# Mutations in a minibinder designed against a Methylophaga SRPBCC protein

The target is an SRPBCC domain-containing protein from Methylophaga.

Target sequence: MERIMAERELEELEIIRRISASPEAVYKAWTEPELMKQWLAPDPNIVIYVENDPNPGGLLHIEMKSPDGTQHFIDGKYQKLTPHSFIAKSWKYSGPVDIIQDIETLLEINFTAVDPGCTDLKLTQSRLKTKEACDAYEADWPSCLDKLQNIFLH

Starting binder sequence: DDDEEWERDVFTFRRKFAVRRIEAERGIDLDVDRETAEELARRYFPEFLEQLREAARRARSGKEKSQARQALYRRYGEAIVDELEARRRAAQ

Predicted structure:
């Protein structure tokens, strides 16, 4: 059975960003809907709606809109949370972008204090299944993370 | 199976927020308790799942599939709000 080996060789990505805010503040931006709406869509898309239950077994739903009105959706389920330090959740896209359609990925975020007002955020996404999906997410995350950093630079 | 269980969990979660969105649009506050909301989700889920699967079979693209899914959440949110309003009138 060759499929078991292929699934265990799933693509993954890792992105590290230093953010000028405490781990608590950065964690809050990942869990509170009104903050999530400010940054969790890649440019030029915007988040228009968030439903979030950030507890083990809780669910996440994000609605995004492109400038032409096209909608994109993320659904996820929280697997583990350590307040201010770690989040693990599934992350599944549905919409018009076929290369990432319905792939149930695992998103892991580590928040490490550099000092009281500065956090190293490490985003790891796994179970991407294909190089094309990996490349697509790797292209999308930087503009999201730029917006996240900007929340704290005012 | 796993897909049906996932869809049940998501339907239960999404129904809560669809109801709140519709309440806001209609300018009403139904103050629904958790037990009643869970009862209605269980009652409507089998038909929702059947409609979702039919829509997925008809869809010619990820966009059409996604649009149909969101329309179904809206439709069943409206059905739940309509029933809750009817129950409130009957209790007055």

All structures and binding effects here are predictions, not measurements, and may be mistaken.

## D9M

Binder Asp9, in helix 1, forms a salt bridge with target Lys77, and D9M replaces it with an uncharged methionine. The variant ranks far worse than the starting design, which remains the template for further mutations. The binder can no longer be placed reliably on the target, plausibly because methionine cannot pair with the lysine's charge.

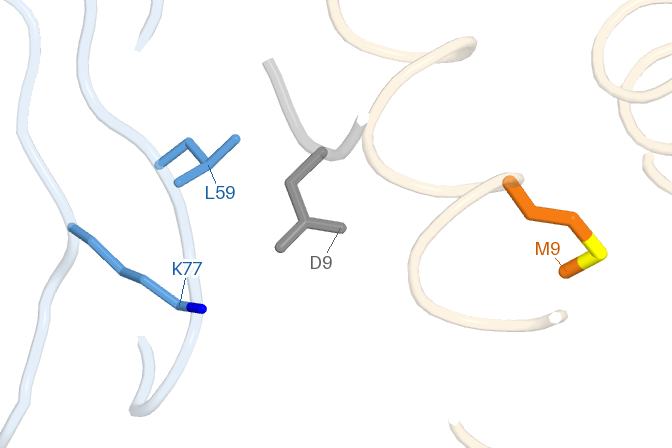
D9M laid onto the template's pose near target Leu59 and Lys77, with the old side chain gray, the new one orange and target residues blue. Only one of the repeated predictions is pictured each time, with dashes for its possible hydrogen bonds; only those that persist from model to model count as bonds in the text.

## R14L/R21Y

This variant replaces two helix 1 arginines. Arg14 forms salt bridges with target Glu51 and Glu63 and touches His61, while Arg21 pairs with target Glu63 and rests against Tyr49. Together the mutations are expected to reduce affinity greatly, and neither is kept. No dependable binding mode emerges. Lost charge pairing with the glutamates is a likely cause, though the two effects cannot be separated.

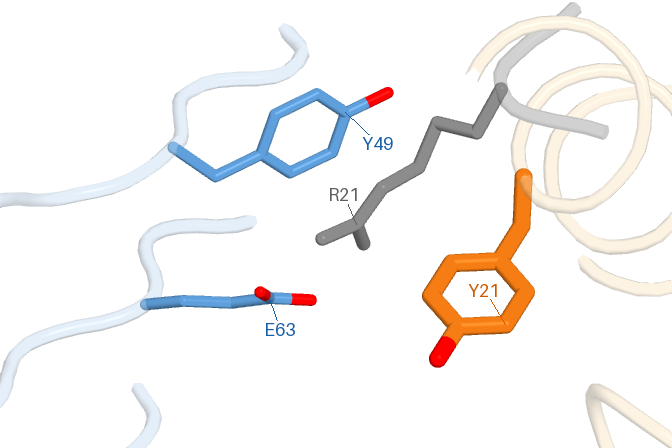
R21Y laid onto the template's pose, with target Tyr49 and Glu63.

## S66Q

In helix 3, S66Q lengthens a serine that lies against target Gly95. The variant ranks worse and is set aside. Its placement is uncertain, but glutamine may be too large for a position so near the target's backbone.

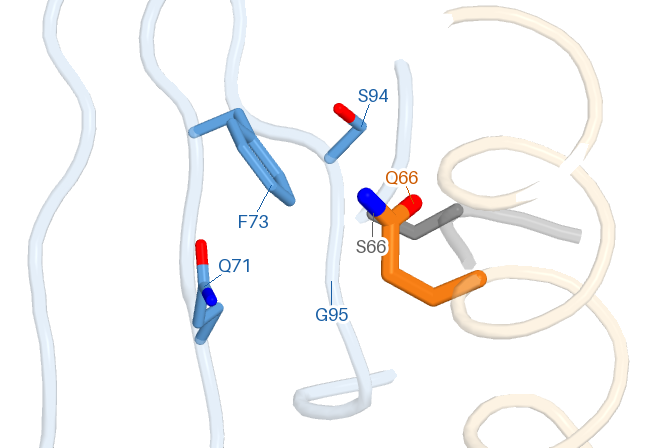
S66Q with target Gln71, Phe73, Ser94 and Gly95.

## F13Y

Binder Phe13, in helix 1, sits on the target strand residues Glu51, Leu59 and Leu60, and F13Y adds a hydroxyl to its ring. The mutation is expected to reduce affinity, so phenylalanine stays. The new contacts cannot be assigned with confidence. The hydroxyl may crowd the site or lose water without finding a hydrogen-bond partner.

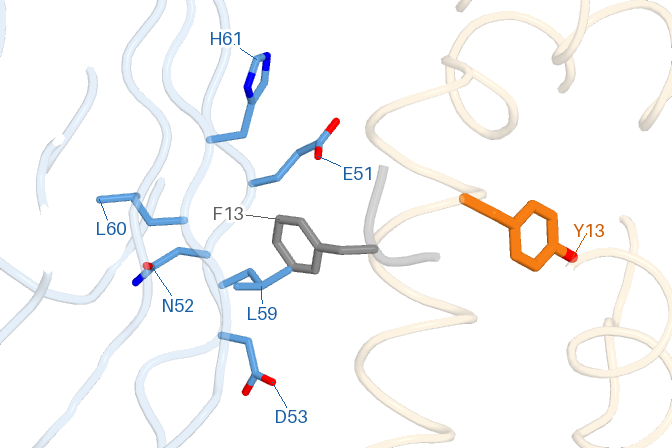
F13Y superimposed on the template's pose, near target Glu51, Leu59 and Leu60.

## R14L/F17L

Leucines replace binder Arg14, the partner of target Glu51 and Glu63, and binder Phe17, which touches Glu51 from one helical turn further on. This pair ranks far worse and is dropped. The complex is poorly defined. Both variants containing R14L fare badly, which suggests a need for the arginine, but neither isolates it.

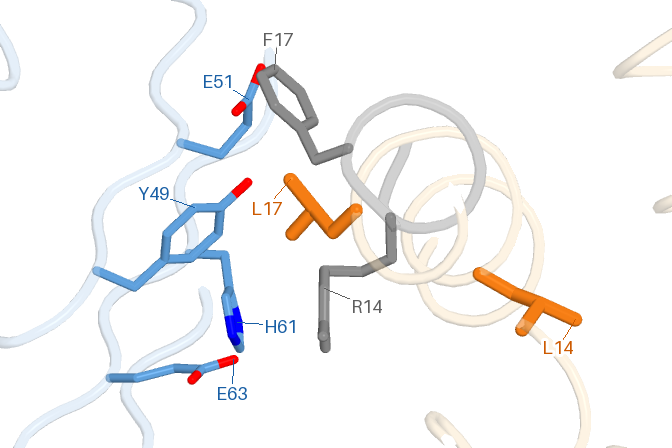
R14L/F17L with target Tyr49, Glu51, His61 and Glu63.

## R14E

R14E alone reverses the binder charge facing target Glu51 and Glu63. Affinity is expected to fall sharply, and the template keeps Arg14. Although no reliable arrangement is found, the chemistry suggests that repulsion between carboxylates replaces the salt bridges.

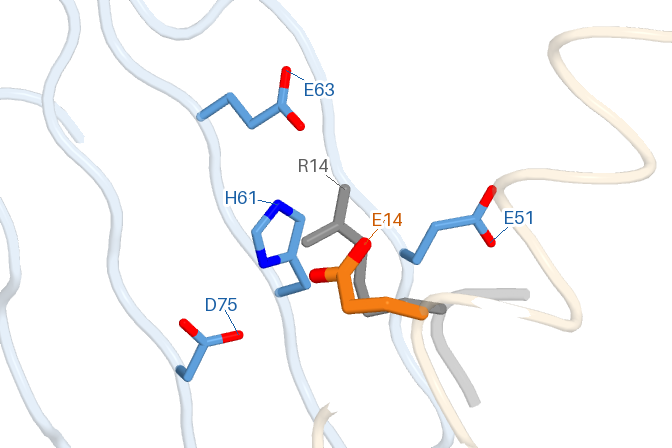
R14E with target Glu51, His61, Glu63 and Asp75.

## F17E/A18E

Glutamates replace binder Phe17, which leans on target Glu51, and its neighbor Ala18, which has no consistent target contact. The variant ranks far worse and is discarded. Its position on the target is unresolved. Removing the ring and adding negative charge beside an acidic surface could both contribute.

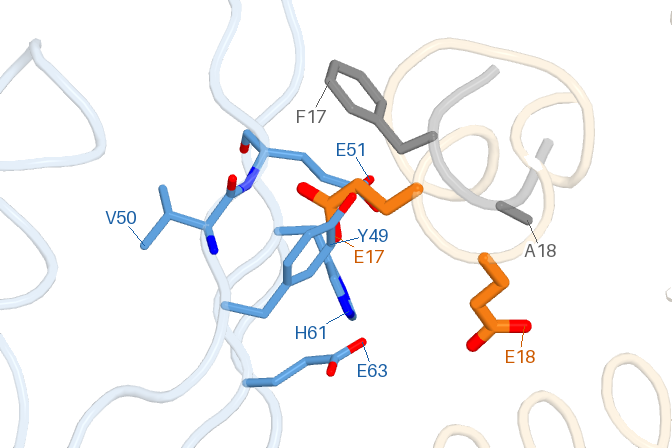
F17E/A18E laid onto the template's pose, near target Tyr49, Glu51 and Glu63.

## F13L

F13L exchanges the binder ring lying over target Glu51, Leu59 and Leu60 for a smaller, branched side chain. A large reduction in affinity is expected, and the template is unchanged. With no trustworthy model of the complex, one reading is that hydrophobicity alone cannot replace the broad, flat face of phenylalanine.

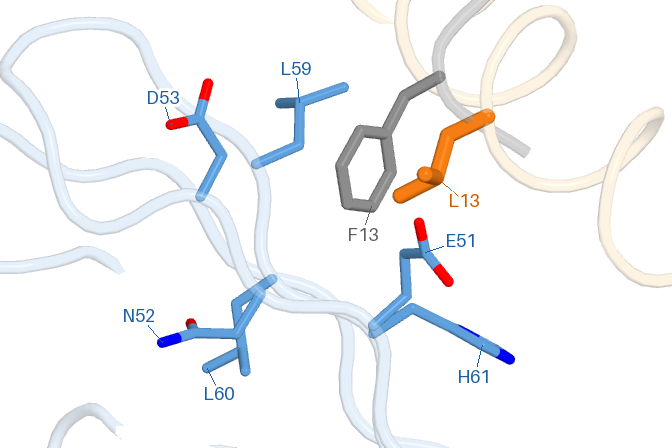
F13L among target Glu51, Asn52, Leu59 and Leu60.

## R15M

Binder Arg15, in helix 1, makes no consistent contact with the target, and R15M removes its charge. The variant ranks better and becomes the template. Met15 also has no lasting target contact, so the contacts do not explain the gain.

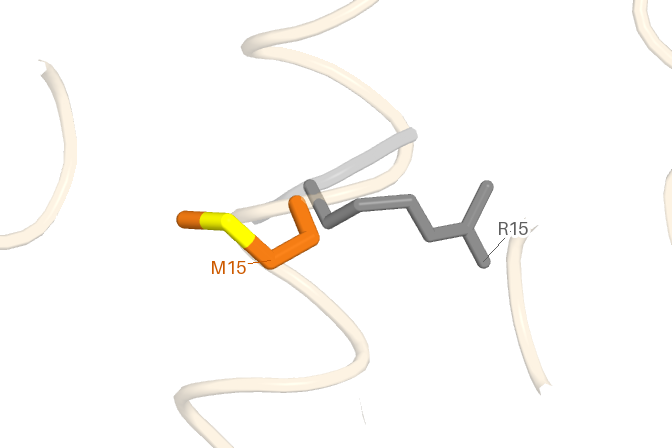
R15M, with no target residue close enough to be drawn.

## V10L

Binder Val10, in helix 1, only grazes target Leu59, and V10L extends it by one carbon. This mutation is expected to enhance affinity greatly, and it joins R15M in the template. Leu10 rests against target Leu59 and Asp75, and binder Trp6 gains a contact with Asp75. Leucine probably fills space that valine cannot reach, and its greater preference for helices may also help.

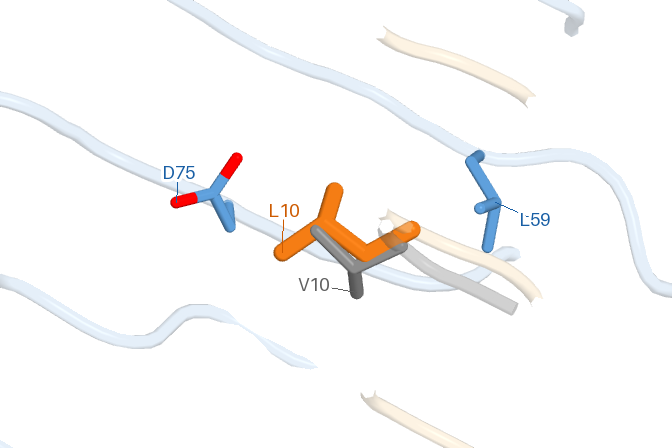
V10L with target Leu59 and Asp75.

## L10P

Proline now replaces binder Leu10, which contacts target Leu59 and Asp75. The result ranks far worse, so leucine is retained. The binder has no well-defined position on the target. Proline has less reach and lacks a backbone amide hydrogen, so it probably both gives up contact and distorts helix 1.

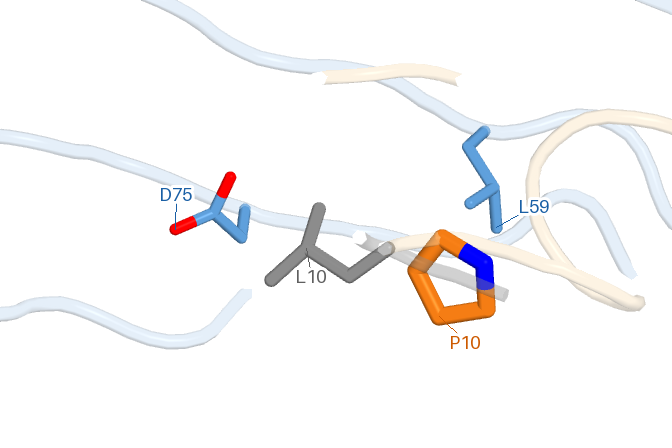
L10P overlaid on the template's pose, with target Leu59 and Asp75.

## F13Y/G62R

In this template, binder Phe13 touches target Glu51, Asn52, Leu59 and Leu60, while Gly62 in helix 3 makes a backbone hydrogen bond to target Asp98. Changing them to tyrosine and arginine is expected to reduce affinity substantially, and neither mutation is adopted. The binding geometry is uncertain. F13Y was already unfavorable alone on the starting design, so the role of G62R remains unclear.

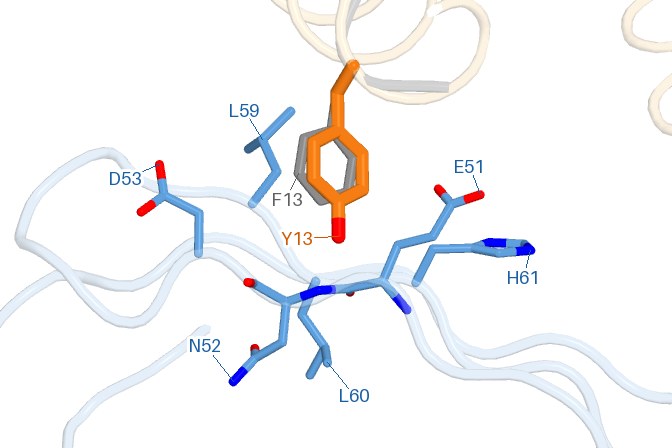
F13Y laid onto the template's pose, near target Glu51, Asn52, Leu59 and Leu60.

## A37L

A37L enlarges a helix 2 alanine that has no persistent target contact. The variant ranks about the same and is not carried forward. Leu37 does not engage the target either, which may explain why the extra bulk matters little.

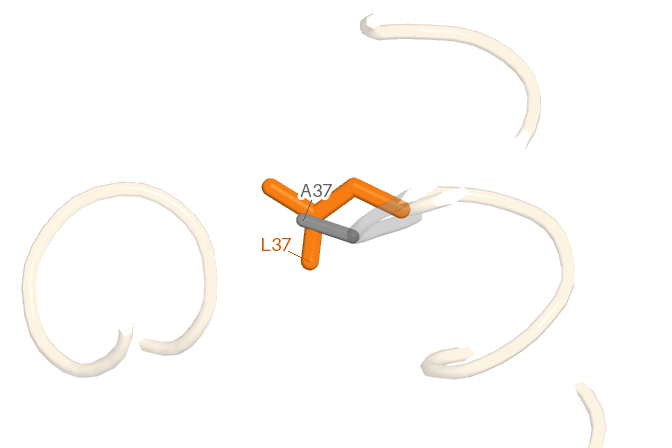
A37L, with no target residue near enough to show.

## A24E/R34D

Acidic residues replace binder Ala24 in helix 1 and Arg34 in helix 2, neither of which consistently touches the target. The pair is expected to enhance affinity, and both mutations enter the template. Neither new residue forms a stable target contact, but binder Arg14 now lies against target Glu51 in addition to pairing with its charge. The benefit may be indirect; the contacts do not establish its cause or which mutation is responsible.

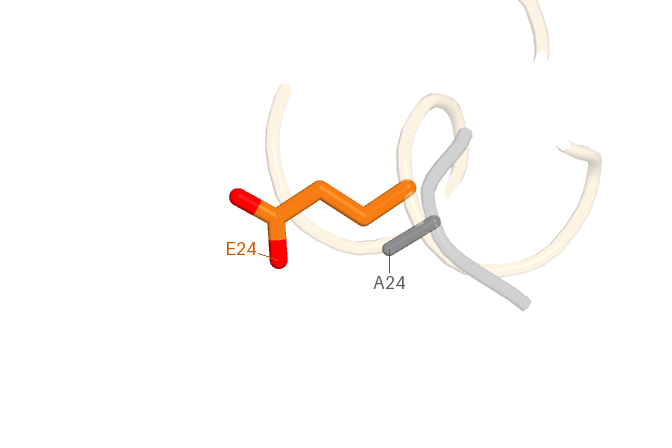
A24E, with no target residue within drawing distance.

## F17R/Q70I

Arginine replaces binder Phe17, which touches target Glu51, and isoleucine replaces Gln70 in helix 3, which touches target Phe73. The variant ranks far worse, leaving the template as it is. No convincing complex is predicted, although arginine could in principle pair with glutamate and isoleucine could suit an aromatic neighbor. The shape of either original side chain may matter more than such matching.

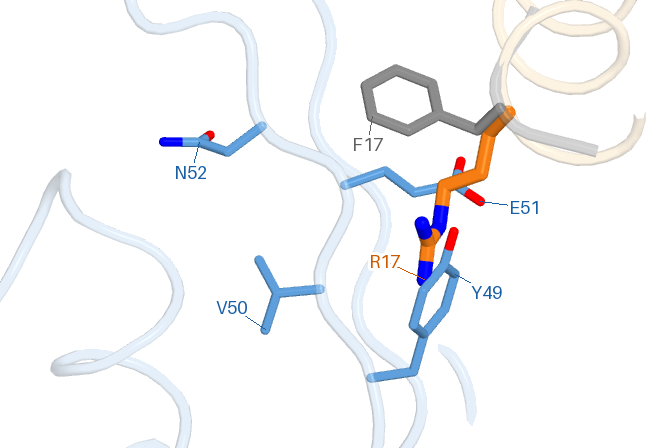
F17R superimposed on the template's pose, with target Tyr49, Val50, Glu51 and Asn52.

## L10N

L10N puts a polar amide where binder Leu10 meets target Leu59 and Asp75. It is expected to reduce affinity strongly and is not kept. Asn10 only brushes those two residues. Binder Trp6 also loses contact with target Leu59 and Gly76, and binder Arg14 no longer lies closely against target Glu51. These losses suggest that leucine helps seat the surrounding stretch of helix 1.

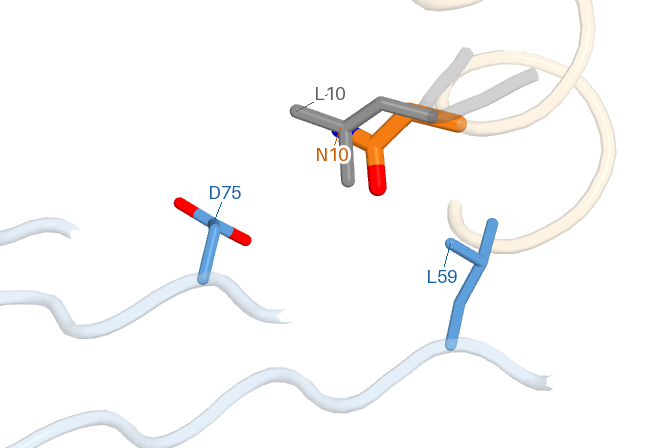
L10N with target Leu59 and Asp75.

## F13M/S66N

Methionine replaces binder Phe13, which covers target Glu51, Asn52, Leu59 and Leu60. Asparagine replaces binder Ser66, which in this template touches target Phe73 and Ser94. The combination ranks far worse and is abandoned. Its contacts cannot be read reliably. Either mutation could be responsible, since earlier substitutions point to preferences for phenylalanine at 13 and a small residue at 66.

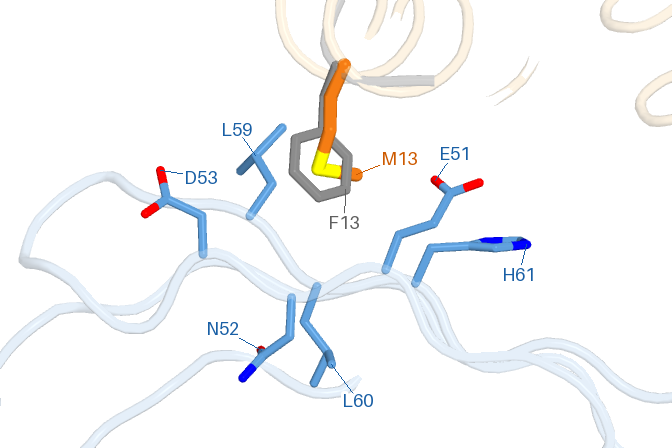
F13M overlaid on the template's pose, near target Glu51, Asn52, Leu59 and Leu60.

## L10R

L10R swaps the binder leucine beside target Leu59 and Asp75 for a long, positively charged side chain. The variant ranks worse, and Leu10 stays. Arg10 keeps both contacts, forms a salt bridge with target Asp75 and hydrogen-bonds to the backbone of target Leu60 and Gly76. However, binder Trp6 loses contact with target Asp75 and Gly76. That disturbance, along with the cost of removing water from a charged group, may outweigh the new polar bonds.

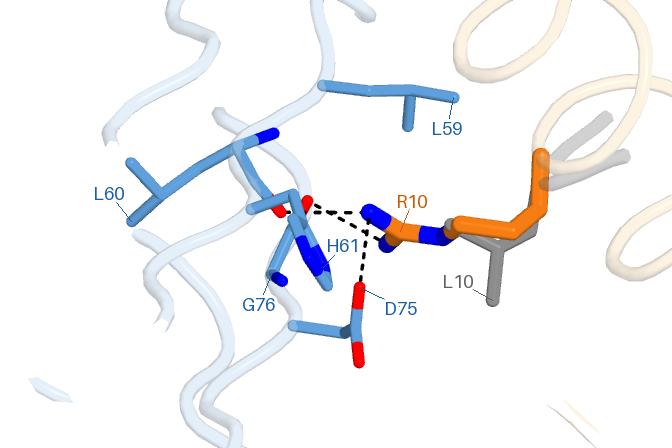
L10R with target Leu59, Leu60, His61, Asp75 and Gly76.

## The resulting design

The best design overall carries V10L/R15M/A24E/R34D. It ranks far better than the starting design, and its interface is predicted with confidence.

Final binder sequence: DDDEEWERDLFTFRMKFAVRRIEEERGIDLDVDDETAEELARRYFPEFLEQLREAARRARSGKEKSQARQALYRRYGEAIVDELEARRRAAQ

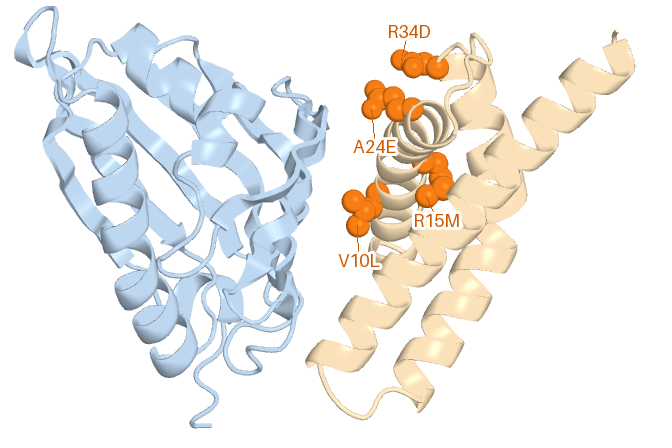
The whole final complex, with the target pale blue, the binder pale orange and side chains that differ from the start as orange spheres.

## What the predictions favor

Against this target, the predictions favor a helix that lays hydrophobic side chains around target Leu59 and complementary charges on either side. Binder Trp6, Leu10 and Phe13 form the hydrophobic group. Position 10 is best served by a nonpolar residue with enough reach: leucine outranks valine, proline, asparagine and arginine. Position 13 prefers phenylalanine to tyrosine or leucine.

The favored charges are positive at binder position 14, facing target Glu51 and Glu63, and negative at position 9, facing target Lys77. Binder Phe17 rests on Glu51 and Arg21 pairs with Glu63, though each was changed only alongside another mutation.

Helix 3 supplies a second patch, where the small Ser66 is preferred to glutamine. Binder Gln70 touches target Phe73, binder Lys63 makes a backbone hydrogen bond with target Gly95, and binder Lys65 pairs with target Asp102. These three, like Trp6, were not tested individually.

The predictions argue against an acidic residue facing the target's glutamates, proline within the contact helix, loss of the aromatic rings, and polar bonds gained at the expense of neighboring contacts. They also leave room for gains outside the interface, as with R15M and A24E/R34D.